Side-chain changes in a minibinder against a DUF892 family protein

The target is a DUF892 family protein from Propionibacteriaceae.

Target sequence: MSEQERDAGLLGTYLQDHHAAASAGVDAFRRVAANHSRADVRARLEAMADQIAQDKESLEQIMELVDANRSVLKDTAARIAEKASRLKPNNRIVQRSPLSDYLELEALTGAVHMKSLLWKALLELGNPRLDALMLQQLLDRAHEQQRQLDELRAGSARVLAGD

Starting binder, the first incumbent: NVDELFKIAADVFFDLSPKDREEIIKHFPDNELAVKLYEAAENGDKEKAKELFKEFVEEAKKLGDPQALILLVLAVAIAFIKAFKNKDKDKD

Predicted starting complex, target first:
């Protein structure tokens, strides 16, 4: 059995899990972009959310090339879980604070980092059906998204010194 | 917050494409607990619906976190699909 055939089964699972995370990630980016307190940050996050949606489409094309099917069940569950994570178990309503803005940017940075690990894994795998130039471009794009999120977080870091 | 979870699941479900909704329906055509949940919701029996949903969540948790989320999504989707089909009949 070829190494590529062995990878197709576990590769398919790996891609399905990342596609589910990407589906939730698009929702998360759009929510944070809508809720951030500063208009200049909102506009940058909206543009980045469009890029995140395009990256999900690229993942779908990759999945097609390696004969991996997306899982509607996993995708839907991830989206529900993302939205449900805002629910509190107590009677308190969720109120935004300066910390909310900072923590949300941190979470988005982590999500983009996980996406970059996907692109790295595909480059390391070396599947002959995948274009290495395309994968490198996706990785570079993820690194630029991380740099932009780091810049936005650095601009908000002084909230940690406040009361 | 059973009511808020139902609203979230319904919002996500109806945001799916028709093809994706059909795919979910095919997985759970005859789920007895989901049917009971749907019937309680259609009859306006909020307390029964909450009770059945809590039971479904507890059963799903015994299967593990990824399986619990899948079961939760499918149970809620089935319940709202059946409510949605009743609305389509009223259009005729």

All structures and binding outcomes here come from computation, and none from measurement.

Binder Ala9, in helix 1, grazes target Ile80, while binder Leu69, in helix 5, rests on target Ala81. Would dropping the A9F, L69M mutant mean missing a better binder? No, predicted binding declines. The mutant has no reliable placement on the target. Phenylalanine may crowd Ile80, or flexible methionine may fit less snugly than leucine.

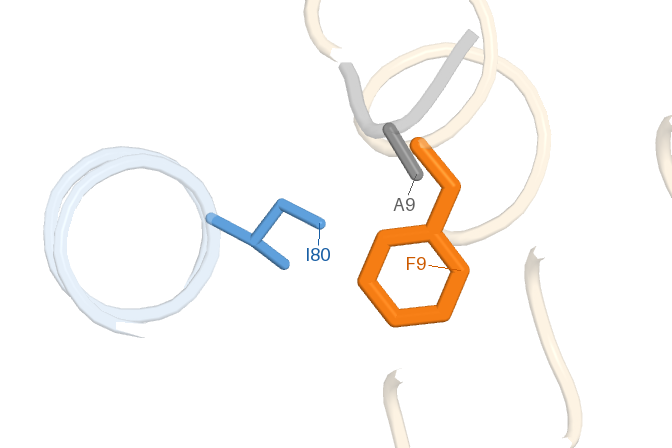
A9F beside target Ile80, with the old side chain gray, the new one orange and target residues blue. The close-ups each come from a single predicted structure, whose polar contacts are dashed; a bond that most other predictions lack is treated as absent in the text.

Binder Asp15, in helix 1, forms a salt bridge with target Arg79, and binder loop residue Leu16 brushes target Thr76 and Arg79. Is the D15R, L16M mutant stronger, weaker or unchanged? Much weaker, by prediction, and its position is uncertain. Putting a positive charge opposite Arg79 probably turns attraction into repulsion, though the methionine may contribute.

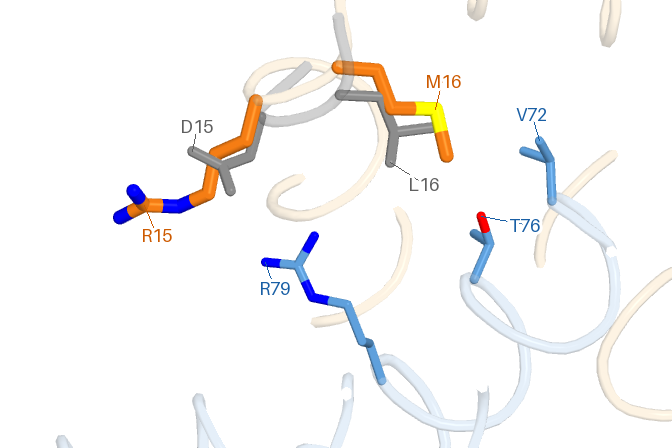
D15R and L16M, laid onto the earlier pose, with target Val72, Thr76 and Arg79.

Binder Ala83, in helix 5, makes no steady target contact. Suppose A83Y were present: would the binder be poorer? No, it is predicted to be about as good. Tyrosine finds no lasting partner either, so its ring presumably has nothing to add. The incumbent stays.

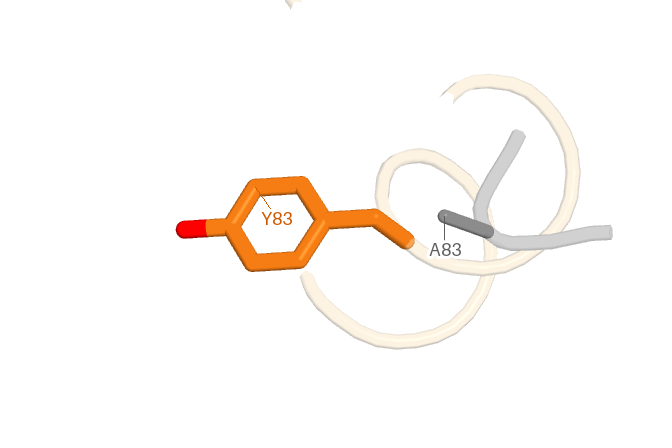
A83Y, with the old binder laid onto the new pose and no target residue near enough to draw.

In binder helix 2, Asp20 pairs with target Arg70 and touches target Val72, while His27 lies against target Leu73. Is a better binder lost by passing over D20S with H27F? No, binding is expected to fall, and no dependable pose emerges. Serine cannot form the salt bridge, which may matter more than any hydrophobic gain from phenylalanine.

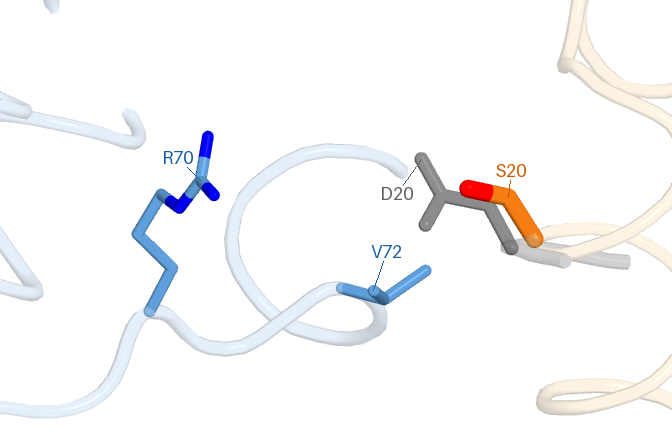
D20S with target Arg70 and Val72.

Binder Ile24, also in helix 2, nestles against target Val72, Leu73 and Thr76. Where does I24G belong: stronger, weaker or no change? Far weaker in the model, which cannot settle on a complex. Glycine removes the hydrophobic side chain and tends to loosen helices, and either could explain the loss.

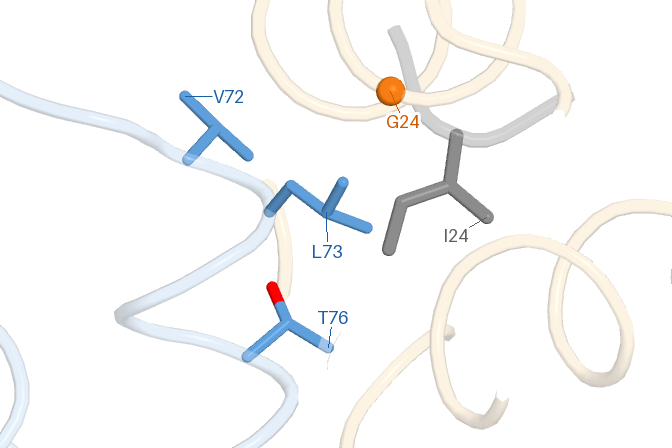
I24G with target Val72, Leu73 and Thr76.

Suppose I24W instead put a large ring where isoleucine meets those same target residues. Would the binder be poorer? Yes, it is predicted to be much poorer, again without a trustworthy pose. Together with the glycine mutant, this suggests a space suited to a medium-sized hydrophobic side chain.

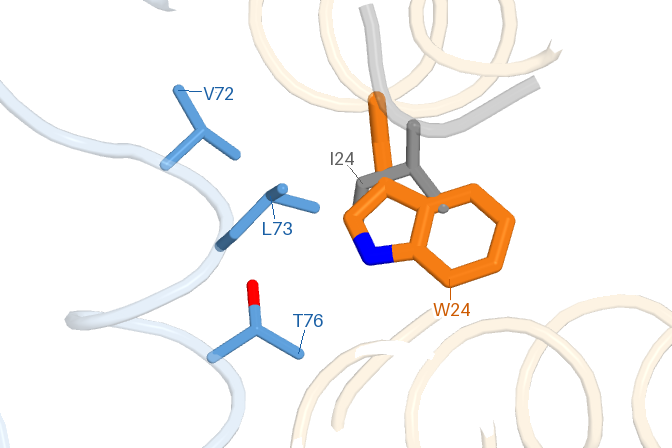
I24W with target Val72, Leu73 and Thr76.

In binder helix 1, Glu4 touches target Leu87, and Ile8 sits among target Ile80, Lys83, Ala84 and Leu87. Would skipping E4D with I8V cost us a better binder? No, computed binding is about the same, and the incumbent remains. Asp4 still reaches Leu87, while Val8 keeps Ile80 and Lys83 but gives up Ala84 and Leu87. This modest shortening seems tolerable, perhaps because each residue keeps its chemical character.

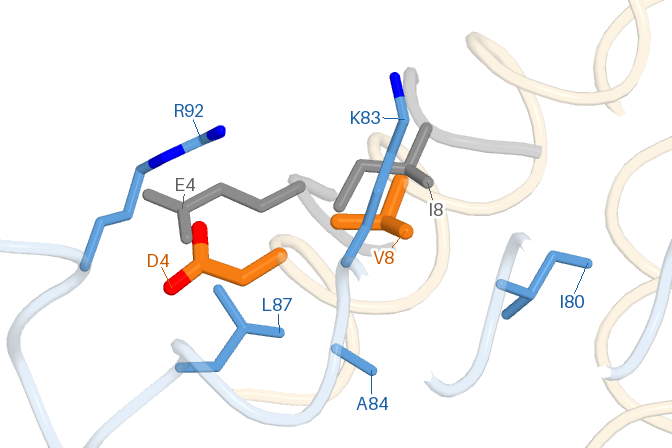
I8V and E4D with target Ile80, Lys83, Ala84, Leu87 and Arg92.

Binder Ile8 occupies that largely hydrophobic patch, and binder Asp15 pairs with target Arg79. Does I8E with D15Q sort as stronger, weaker or unchanged? Weaker, as modelled, with no clear binding position. Glutamate brings a charge among greasy side chains and neutral glutamine forfeits the salt bridge, so either could be responsible.

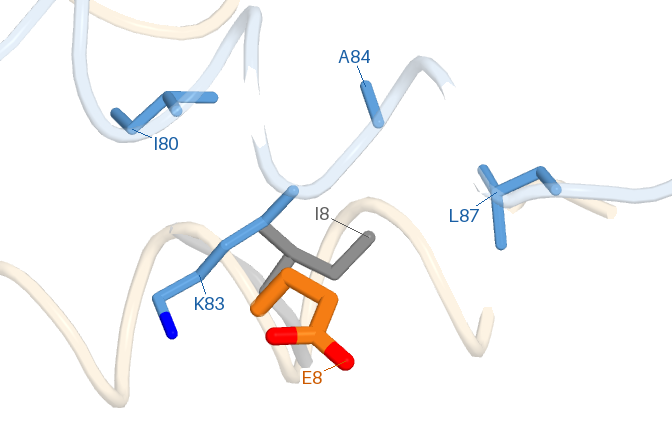
I8E with target Ile80, Lys83, Ala84 and Leu87.

Binder Val12, in helix 1, lies against target Arg79, Ile80 and Lys83, and binder Asp20 pairs with target Arg70. With V12I and D20E present, would binding suffer? Yes, the prediction is poorer, and the placement is doubtful. Each change adds just one carbon, hinting that at least one of these sites is sensitive to size.

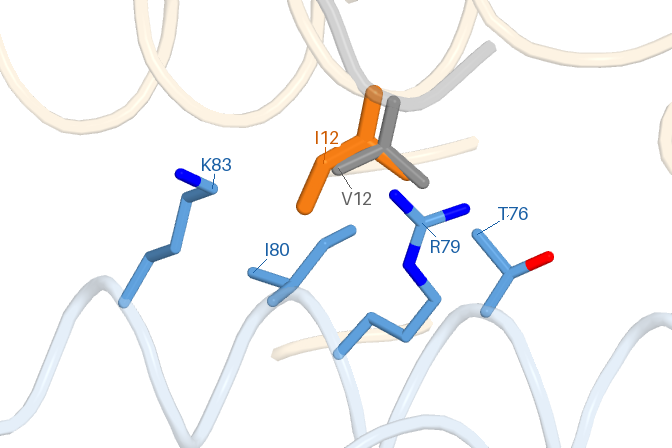
V12I with target Thr76, Arg79, Ile80 and Lys83.

Neither binder Phe28, in helix 2, nor binder Phe84, in helix 5, keeps contact with the target. Would leaving out F28I with F84K mean missing a better binder? Yes, keep it: predicted binding is far better, and this mutant becomes the incumbent, carrying both changes forward. Neither new residue holds onto the target, although binder Asn1 now touches target Asn91. That hardly explains so large a gain. Replacing the aromatic rings may improve the binder's own packing or surface, but neither change can be credited alone.

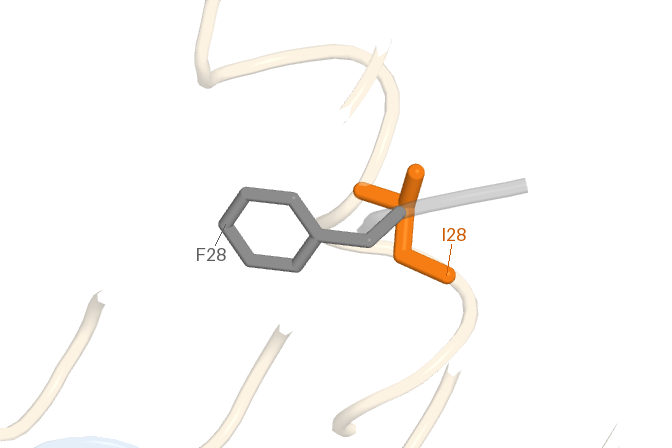
F28I, with no target residue close enough to show.

Binder Gln67, in helix 5, has no steady target partner. Which bin takes Q67E: stronger, weaker or no change? Weaker, by a wide predicted margin. Glu67 now touches target Leu73, as does binder Leu71, and binder Ile70 reaches target Ala77. Meanwhile binder Asn1, Ala9 and Leu69 lose their respective contacts with target Asn91, Ile80 and Ala77. A charge beside hydrophobic Leu73 may be unfavorable, and the new contacts evidently do not compensate.

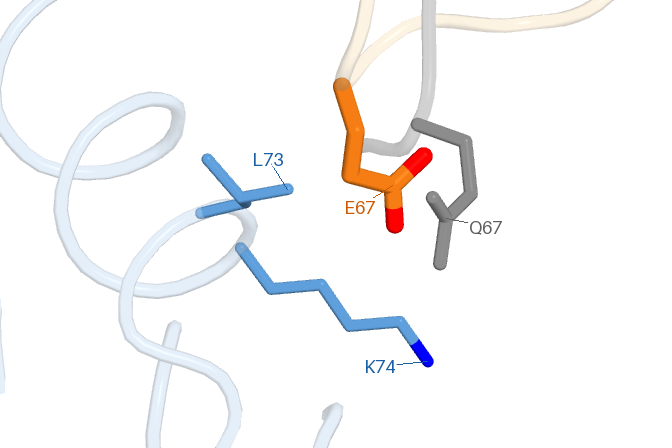
Q67E with target Leu73 and Lys74, the old binder laid onto the new pose.

Binder Leu72, in helix 5, also lacks a lasting target contact. Suppose it became tryptophan, L72W: is the binder poorer? Yes, according to the prediction. The ring gains no steady partner, and binder Asn1 parts from target Asn91. The extra bulk may disturb the binder's own packing.

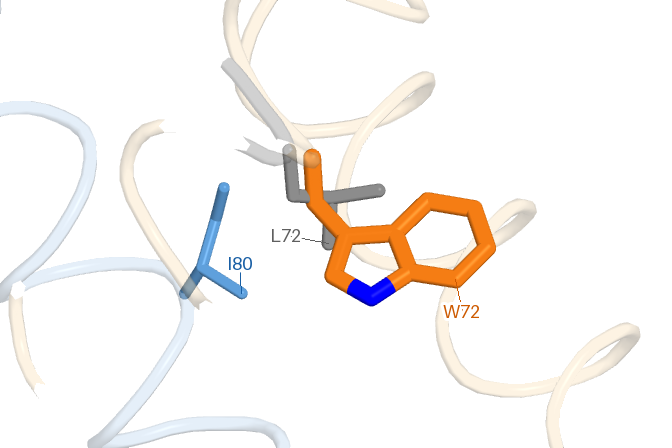
L72W near target Ile80.

In the incumbent, binder Asp20 meets target Arg70 and Val72, and binder Leu69 covers target Ala77 and Ala81. Would discarding D20S with L69I sacrifice a better binder? No, expected binding drops steeply. Ser20 loses the salt bridge and only skims Val72, while Ile69 keeps Ala77 but not Ala81. Both losses are plausible causes, and this pairing cannot separate them.

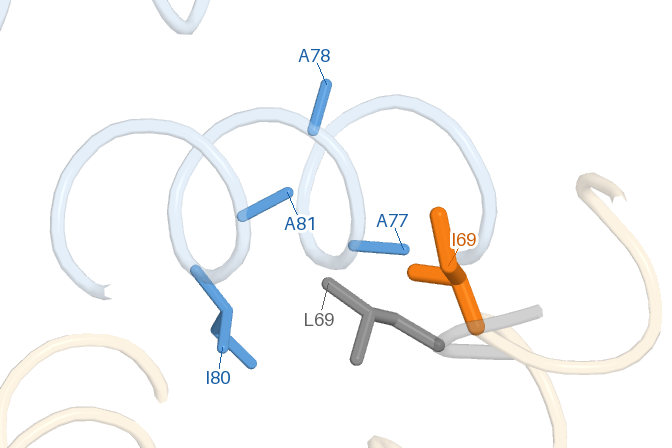
L69I with target Ala77, Ala78, Ile80 and Ala81.

In the binder's opening loop, Asn1 touches target Asn91, and Asp3 has no steady partner. Is N1S with D3E stronger, weaker or the same? Much weaker, the model says. Neither new residue stays in contact, and the binder shifts. Binder Ala9 leaves target Ile80, and binder Leu69 leaves target Ala77 and Ala81. Binder Ile70, Leu71 and Leu74 pick up target Ile80, Leu73 and Thr76, respectively. The altered seating may explain the decline, though why such mild changes cause it is unclear.

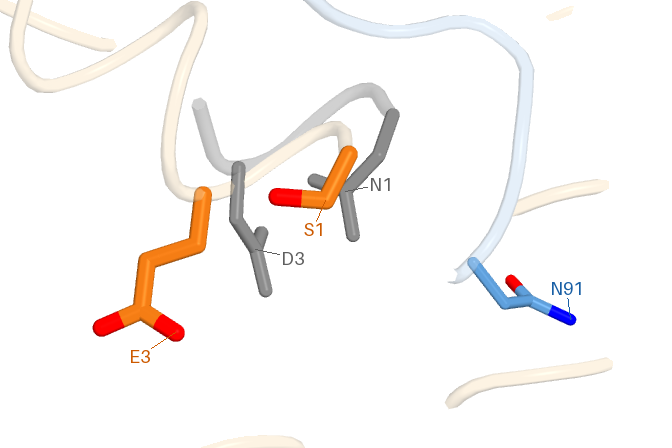
N1S and D3E with target Asn91.

Binder Ile8 touches target Ile80, Lys83, Ala84 and Leu87, whereas binder Phe53, in helix 4, has no regular target contact. Suppose I8V and F53V were present: would the binder be poorer? Yes, far poorer by prediction. Val8 retains only Lys83 and Leu87, and binder Asn1 loses target Asn91. Since I8V was tolerated earlier, suspicion falls on F53V, which could leave a cavity in the binder, but the background and partner change both differ here.

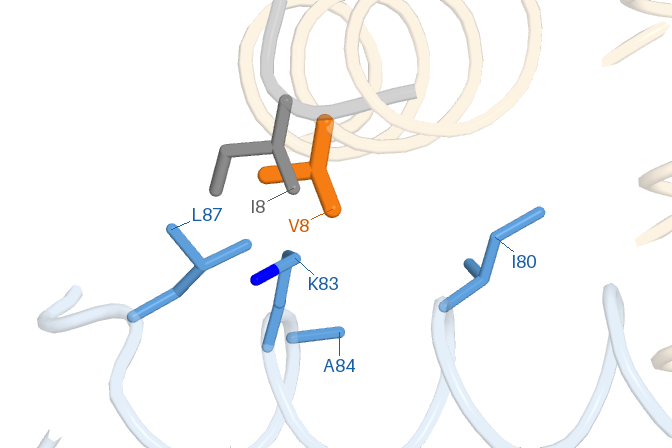
I8V with target Ile80, Lys83, Ala84 and Leu87.

Binder Lys85, in helix 5, makes no sustained contact with the target. Would omitting K85E mean missing a better binder? Yes, it is predicted to bind better, and it joins F28I and F84K in a new incumbent. Glu85 makes no steady contact either, so contacts do not explain the gain. A negative charge might suit the binder's lysine-rich tail or the positively charged target site.

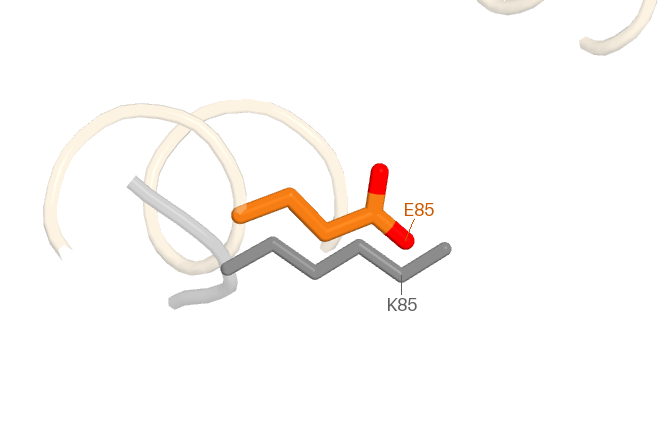
K85E, with no target residue within drawing range.

In binder helix 5, Leu72 has no steady target partner, while Val73 presses on target Leu73 and Thr76. Should L72I with V73I be sorted as stronger, weaker or unchanged? Far weaker, as computed. Binder Ile72 remains out of contact, and binder Ile73 meets target Ile80 instead. Binder Ile70, Leu71 and Leu74 gain target Ala77, Leu73 and Thr76, respectively, while binder Ile8, Ala9 and Leu69 lose target Ala84, Ile80 and Ala77. The reshaped side chains may seat helix 5 differently, at some cost to helix 1.

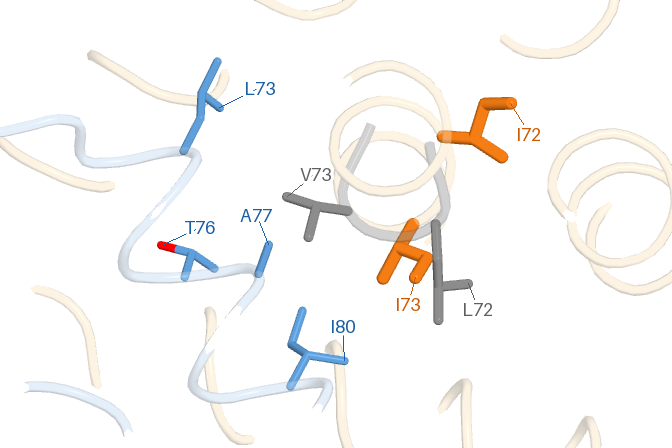
V73I and L72I with target Leu73, Thr76, Ala77 and Ile80.

The best design overall carries F28I, F84K and K85E. It has a confidently modelled interface and is predicted to bind far better than the starting binder.

Final sequence: NVDELFKIAADVFFDLSPKDREEIIKHIPDNELAVKLYEAAENGDKEKAKELFKEFVEEAKKLGDPQALILLVLAVAIAFIKAKENKDKDKD

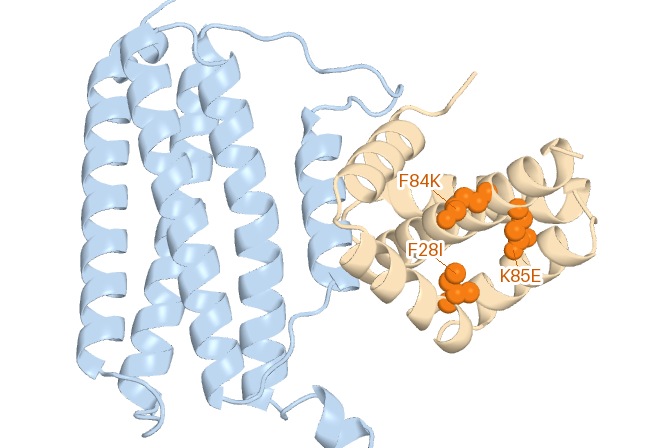
The whole final complex, with the target pale blue, the binder pale orange and side chains that differ from the start as orange spheres.

The predictions favor a closely fitted hydrophobic surface along the target's helical stretch from Val72 to Ala84. Binder Ile8, Ala9 and Val12 gather around target Ile80, with binder Glu4 and Ile8 extending to target Leu87. Binder Ile24 covers target Val72 and Leu73, flanked by binder Glu23 and His27. Binder Leu63 meets target Ala84, binder Leu69 lies over target Ala77 and Ala81, and binder Ile70, Val73 and Leu74 surround target Leu73. Small to medium aliphatic side chains appear to suit the heart of this surface. Aspartates at binder positions 15 and 20 complement target Arg79 and Arg70, and every mutant replacing either fares worse, though always alongside another change.

The predictions argue against glycine or tryptophan at binder position 24, glutamate at 67 and tryptophan at 72. Less directly, they discourage a charge at binder position 8 and reshaping positions 69 and 73. They favor preserving the contacting residues and exploring beyond them, where isoleucine at binder position 28 together with lysine at 84, and then glutamate at 85, improve predicted binding without steadily touching the target.